Designing a minibinder against a Bacillus zinc-finger protein

A phenylalanine stands out from one helix of our target, a zinc-finger domain-containing protein from the Bacillus cereus group. The site it belongs to also offers tyrosines, isoleucines and several positively charged side chains.

The target sequence is: MQAKEKRIKILDLQDYHCKKCDFYGKSYKYCINKCEIGKEIYQLGIKLFEKEANDKIKRREKWKEHCRRAVVMREQGMSYYQISKILDCDSGSLYKYLKKSDFYN

Our starting binder, 89 residues long, is: SNEELERILSFQAKLDQSIPGEPEIASLGAELFEELKKPNPDSDRVADLASEMVDVGERTLSPEEEDDLKLIKQIAIDAGNRLFRSELQ

A model of the two together, with the target as the first chain:
Amino acid sequence: MQAKEKRIKILDLQDYHCKKCDFYGKSYKYCINKCEIGKEIYQLGIKLFEKEANDKIKRREKWKEHCRRAVVMREQGMSYYQISKILDCDSGSLYKYLKKSDFYN
Amino acid sequence: SNEELERILSFQAKLDQSIPGEPEIASLGAELFEELKKPNPDSDRVADLASEMVDVGERTLSPEEEDDLKLIKQIAIDAGNRLFRSELQ
């Protein structure tokens, strides 16, 4: 099941069941441990979270590599725009990640 | 809720015990706590803060902290779903 489909199913379960439930918004522990609908919502959400966490790790590693290459290309006199085209990435994002990388050096 | 907020601070205290003296990590729980108290919390900021707390927790805390990680994961998931719901409108 795709991430979008999981999110839609969570919203449907919330709209059709949880919004008329007396525990909704009151007991997190009850909703994920005792309620069958709540358990299903949590299981869908955890799969989304694991995928998004893996995607974030991949994105972090991608941008570390982009920044390593971009430093060299900047020293060679290339513009952020030129570098972004070579790396196939957004130039504004490249600038932001390079500034952030400098803070951690 | 109040239960959610209390557990965020409890989880941050456990992170502080595991990795003392890390100022960037020590602020995560307080920032998340303060953001969630706002009348209109920024769902992007909530998702980012909660996700970073989970990332640190998975690297530094024992499996015994699984229930606390569940809560922080759910906060991140809820924020992402709120963003998705707003996109559908």

Every structure here is computed, and each mutation's effect is inferred from the modelled interface rather than measured. Mutations are always in the binder, and each mutant is built on the running best. We begin with a design that cannot be placed on the target with confidence.

1. Q: Would dropping K70A from the panel mean missing a better binder? A: No, predicted binding is about the same. With either lysine or alanine at this helix 4 position, the binder's placement is uncertain, so we have no contacts to interpret. We keep the start.

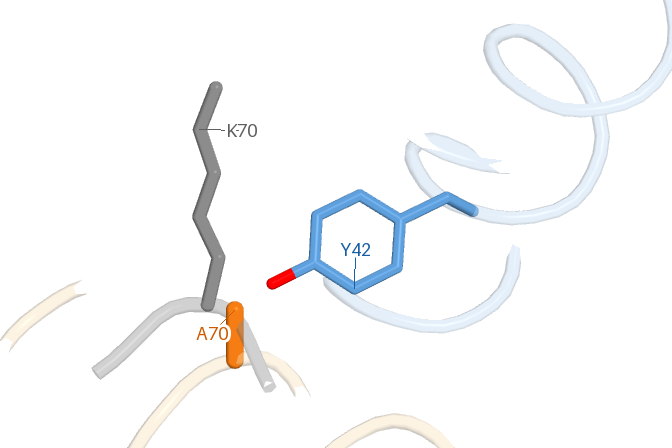
K70A near target Y42, with the old side chain gray, the new one orange and the target's residues blue. Here and below, any dashes link polar atoms that lie close in one sampled model; a bond that most other predictions lack is treated as absent in the text.

2. Q: Can the K14E mutant out-bind the running best? A: Yes, it is predicted to bind far better, and we carry it forward. The binder now takes a definite pose, with E14 on helix 1 lying against target Y28 and hydrogen-bonding to its backbone. A carboxylate can accept a bond from a backbone amide, as lysine cannot, and its negative charge probably suits the neighbouring target K29.

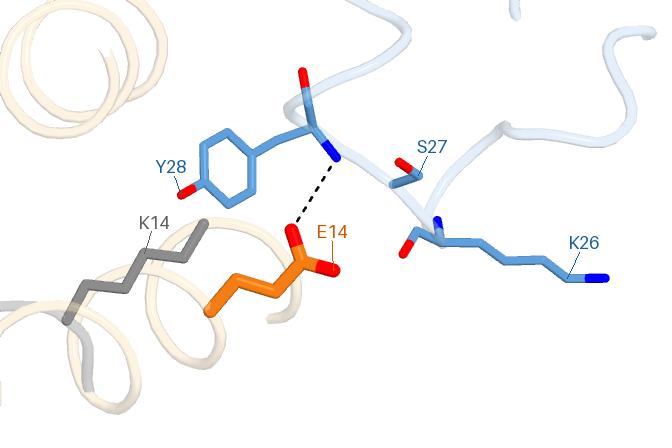
K14E beside target K26, S27 and Y28, with the old binder laid onto the new pose.

3. Q: So if I introduce F84E, does binding go down? A: Yes, predicted binding drops sharply. F84 on helix 4 nestles among target K4, R7, I8 and L11, whereas the glutamate mutant has no reliable pose. The positive charges look inviting, but this patch seems to need a nonpolar partner for its hydrocarbon surfaces. F84 stays.

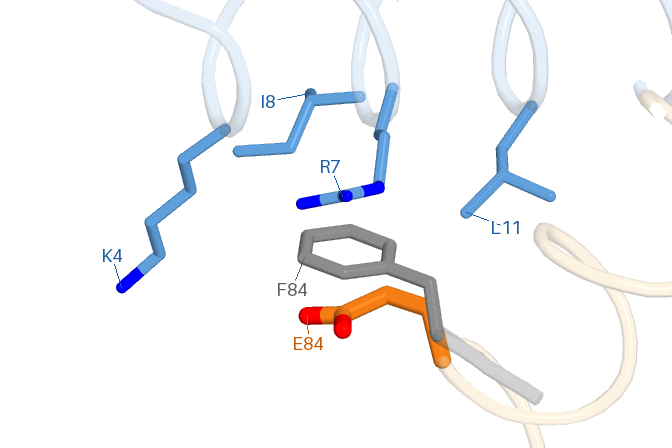
F84E among target K4, R7, I8 and L11.

4. Q: Does S51W enhance binding to the target? A: No, modelled binding is essentially unaltered. S51 on helix 3 only grazes target F49. Tryptophan spreads over target A53, K56, I57 and R60 and hydrogen-bonds to the backbone of that alanine. The extra contacts do not explain the tie, and we leave the mutation behind.

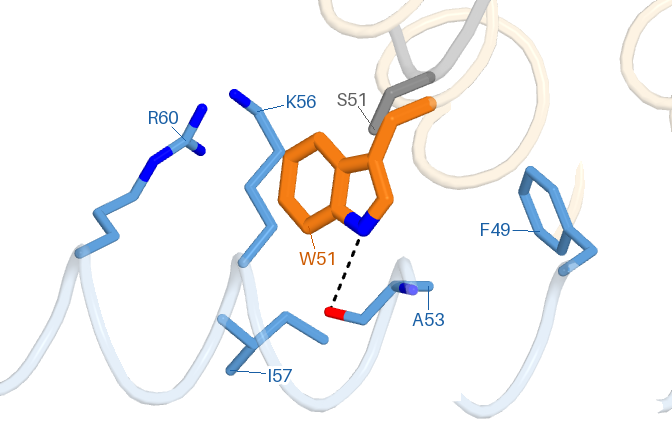
S51W with target F49, A53, K56, I57 and R60.

5. Q: Suppose I leave out L71P. Do I miss a better binder? A: No, it is expected to bind about equally. L71 on helix 4 rests on target Y28, and proline touches both Y28 and I32. Proline usually strains a helix, but no net cost shows here. We keep leucine.

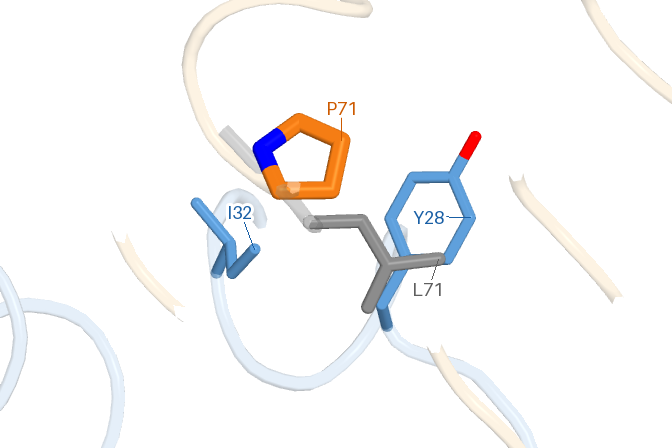
L71P beside target Y28 and I32.

6. Q: Can A76F out-bind the running best? A: No, the prediction is a tie, so alanine stays. Both side chains meet target F49 from helix 4, while the mutant loses the contact between binder I77 and target I46. The larger ring may gain only as much as it costs its neighbour.

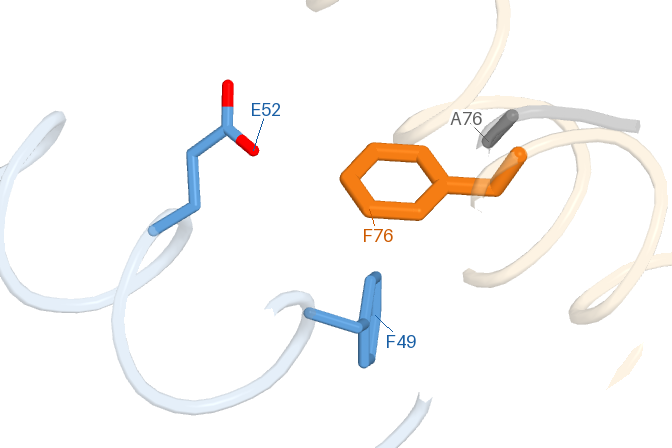
A76F near target F49 and E52.

7. Q: If I introduce D78S and G80Y together, does binding go down? A: Yes, it drops in the prediction, and we take neither. On helix 4, serine gives up the hydrogen bond from D78 to target Q14. G80 just brushes target R7, whereas tyrosine leans on target F49. Helix 1 contacts shift too, with binder E4 losing its salt bridge to target K19. Either mutation could be responsible.

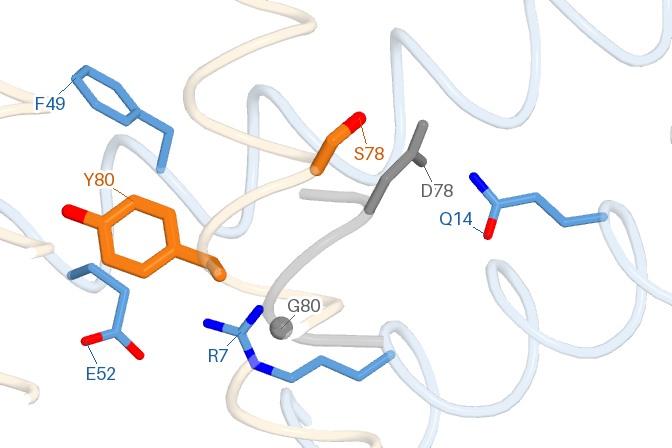
G80Y and D78S with target R7, Q14, F49 and E52.

8. Q: Does the A50D mutant enhance binding? A: No, it greatly reduces predicted binding. A50 on helix 3 sits at the edge of target F49, and with aspartate the binder has no dependable placement. A charge may be costly beside that ring, or it may unsettle the binder's own helices. We keep alanine.

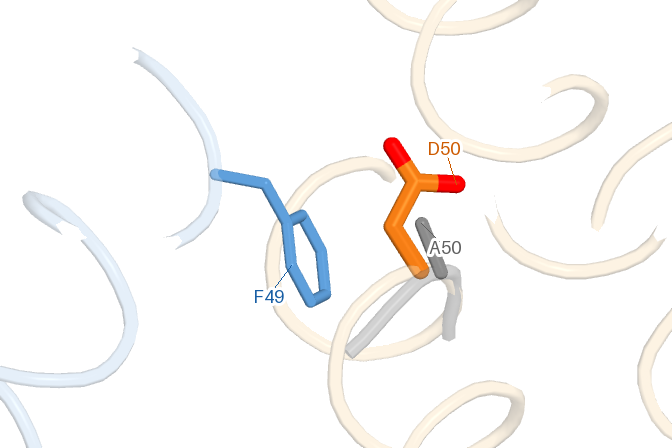
A50D near target F49, with the mutant laid onto the earlier design's pose.

9. Q: Would dropping S51I mean missing a better binder? A: Yes, keep it; it is predicted to bind better and becomes the running best. Where serine hardly reaches target F49, isoleucine fits against F49, A53 and K56. Binder D44 and A47 also engage target K56, although polar links to target K19 and Q14 are lost. Recall that tryptophan ties without settling on F49, so where the nonpolar bulk lands probably matters more than its amount.

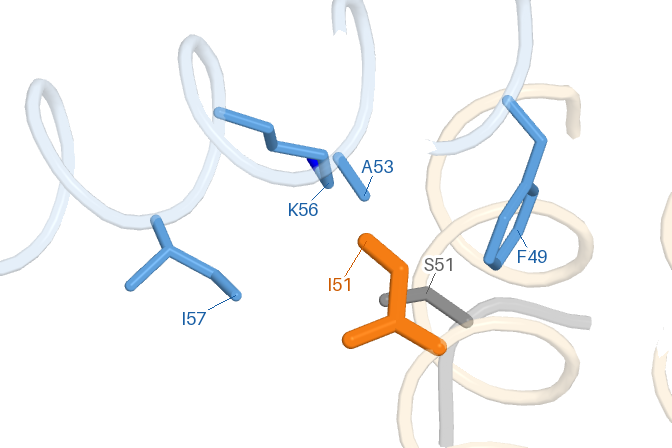
S51I with target F49, A53, K56 and I57.

10. Q: Can E14I with G80W out-bind the running best? A: No, it is predicted to fall far short, and we discard both. Isoleucine cannot make glutamate's hydrogen bond to the target Y28 backbone and scarcely meets that residue. Tryptophan trades glycine's faint touch on target R7 for contacts with target F49, E52 and A53, while binder F84 loses target K4 and I8. Two important contact regions seem to suffer, though we cannot divide the blame.

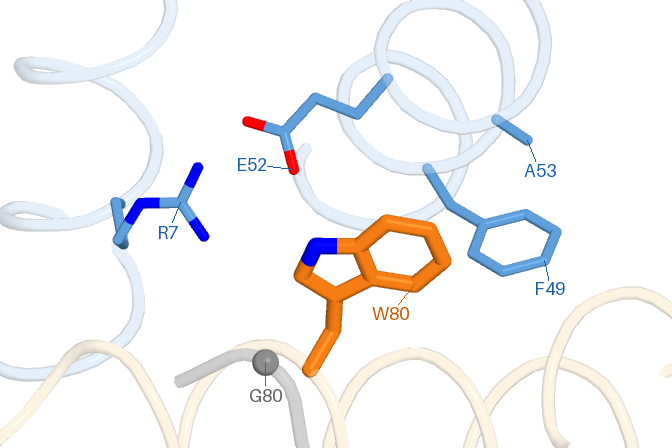
G80W with target R7, F49, E52 and A53.

11. Q: So if I introduce F11M and N81Q, does binding go down? A: No, predicted binding goes up, and both join the running best. On helix 1, methionine keeps phenylalanine's contact with target Y28 but lets go of G25. On helix 4, the longer glutamine retains asparagine's hydrogen bond to target R7, adds one to its backbone, and lies along target R7 and I10. The binder's own R7 gains a hydrogen bond to target Q14. The credit belongs to the pair.

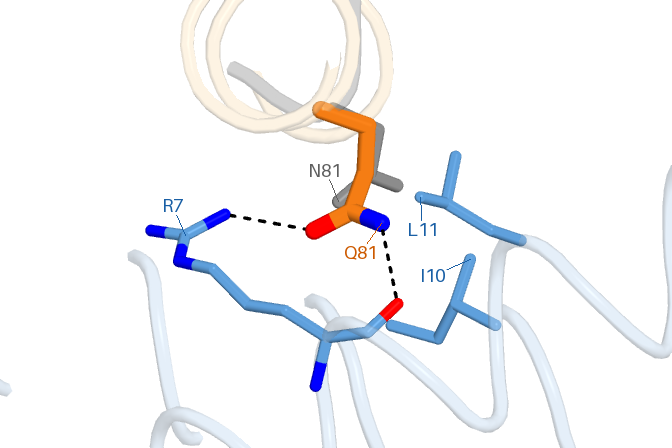
N81Q beside target R7, I10 and L11.

12. Q: Does Q74F enhance binding? A: No, computed binding is about unchanged, so glutamine stays. Q74 on helix 4 touches target I32, and phenylalanine adds target Y28 and Y42. Helix 1 meanwhile gains some contacts but loses others at target Q14 and K19, which may offset the aromatic packing.

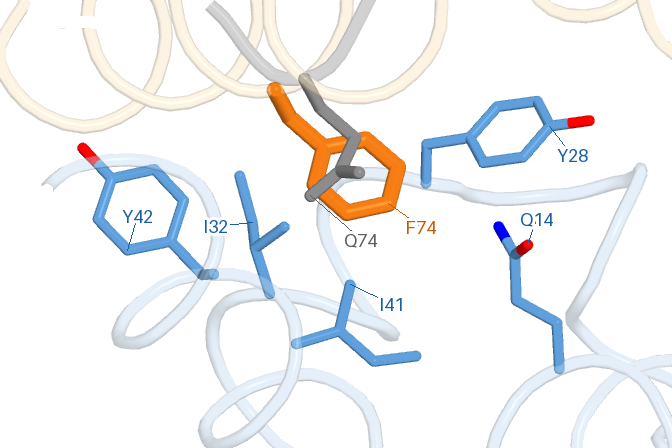
Q74F with target Q14, Y28, I32, I41 and Y42.

13. Q: Suppose I skip D68Y with Q81Y. Do I miss a better binder? A: No, drop it; predicted binding declines steeply. On helix 4, D68 forms a salt bridge with target K29, whereas Y68 finds no lasting partner. Y81 gives up glutamine's bonds to target R7 and lies against target I10, L11 and Q14. The lost charge pair, the added bulk or both could be the cause.

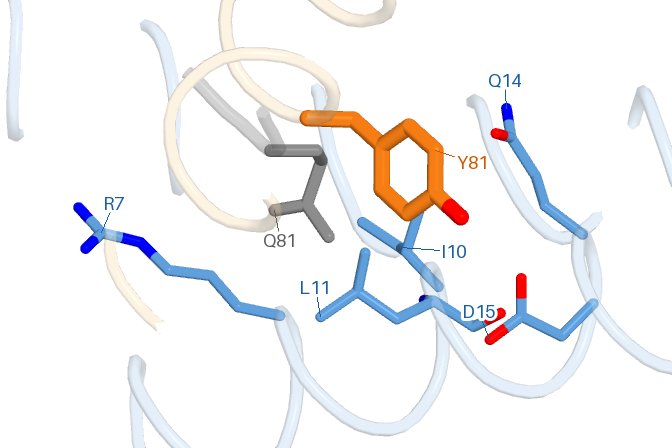
Q81Y with target R7, I10, L11, Q14 and D15.

14. Q: Can E3V with D67M out-bind the running best? A: No, they are predicted to tie, and we adopt neither. On helix 1, valine exchanges a salt bridge to target K19 for simple contact with target Q14 and K19. On helix 4, methionine stays against target K29 and N33 but loses the hydrogen bond to N33. Packing may be making up for the polar links.

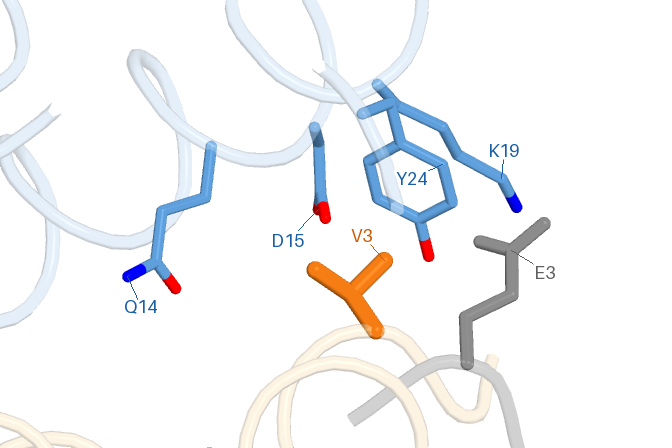
E3V near target Q14, D15, K19 and Y24.

15. Q: If I introduce S18Q and V54M, does binding go down? A: Yes, modelled binding drops, so neither is kept. Glutamine on helix 1 preserves serine's hydrogen bond to target K29, and methionine on helix 3 meets target F49 as valine does. These contacts do not explain the decline. The longer side chains may nudge the pose, since binder R7 loses target Q14 and binder E14 loses its bond to target S27.

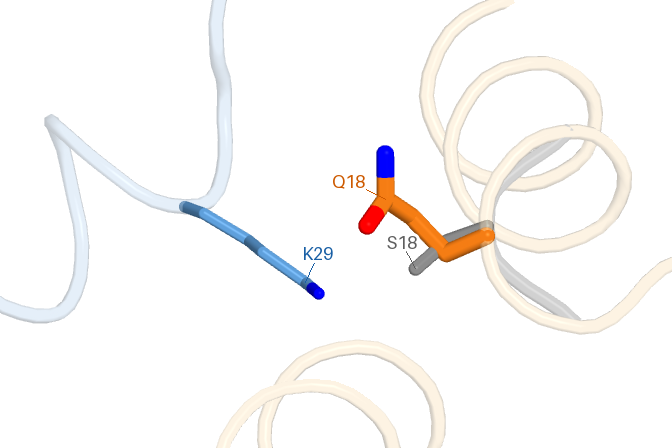
S18Q beside target K29.

16. Q: Does E3A with Q81A enhance binding? A: No, predicted binding holds about steady, and the running best stands. A3 loses the salt bridge to target K19, and A81 loses the hydrogen bonds to target R7, leaving only glancing contacts. Those bonds therefore look dispensable, which cautions us against crediting Q81 alone for the gain in mutant 11.

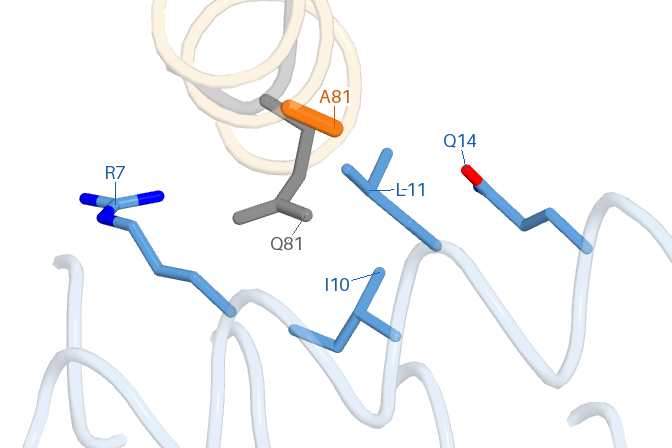
Q81A with target R7, I10, L11 and Q14.

The best design overall carries F11M, K14E, S51I and N81Q. It has a confidently modelled interface and is predicted to bind far better than the start.

Its sequence is: SNEELERILSMQAELDQSIPGEPEIASLGAELFEELKKPNPDSDRVADLAIEMVDVGERTLSPEEEDDLKLIKQIAIDAGQRLFRSELQ

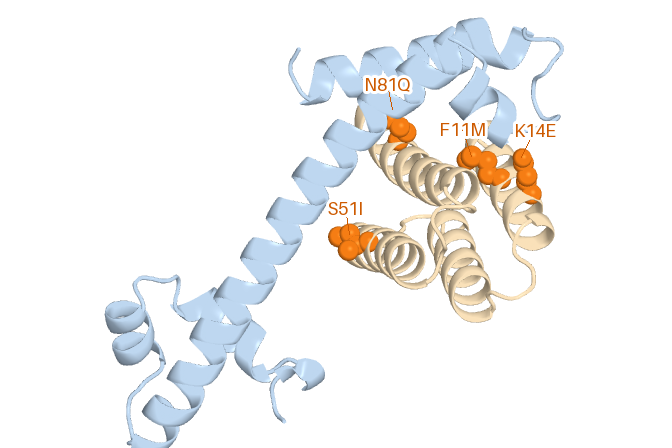
The whole final complex, with the target pale blue, the binder pale orange and side chains that differ from the start as orange spheres.

So what does this target want? The predictions most clearly favor glutamate at binder position 14, against the backbone around target Y28, and phenylalanine at 84, on the patch around target I8 and L11. They also favor isoleucine at 51 against target F49, and binder M11 and Q81 as a pair. Binder D68 and D78, facing target K29 and Q14, seem worth keeping, though each is changed only alongside another mutation.

The predictions argue against acidic side chains at binder positions 50 and 84. Less certainly, because the evidence comes from paired mutations, they disfavor large aromatics at 80 or 81 and longer side chains at 18 and 54 together. Added contacts alone are no assurance of better predicted binding.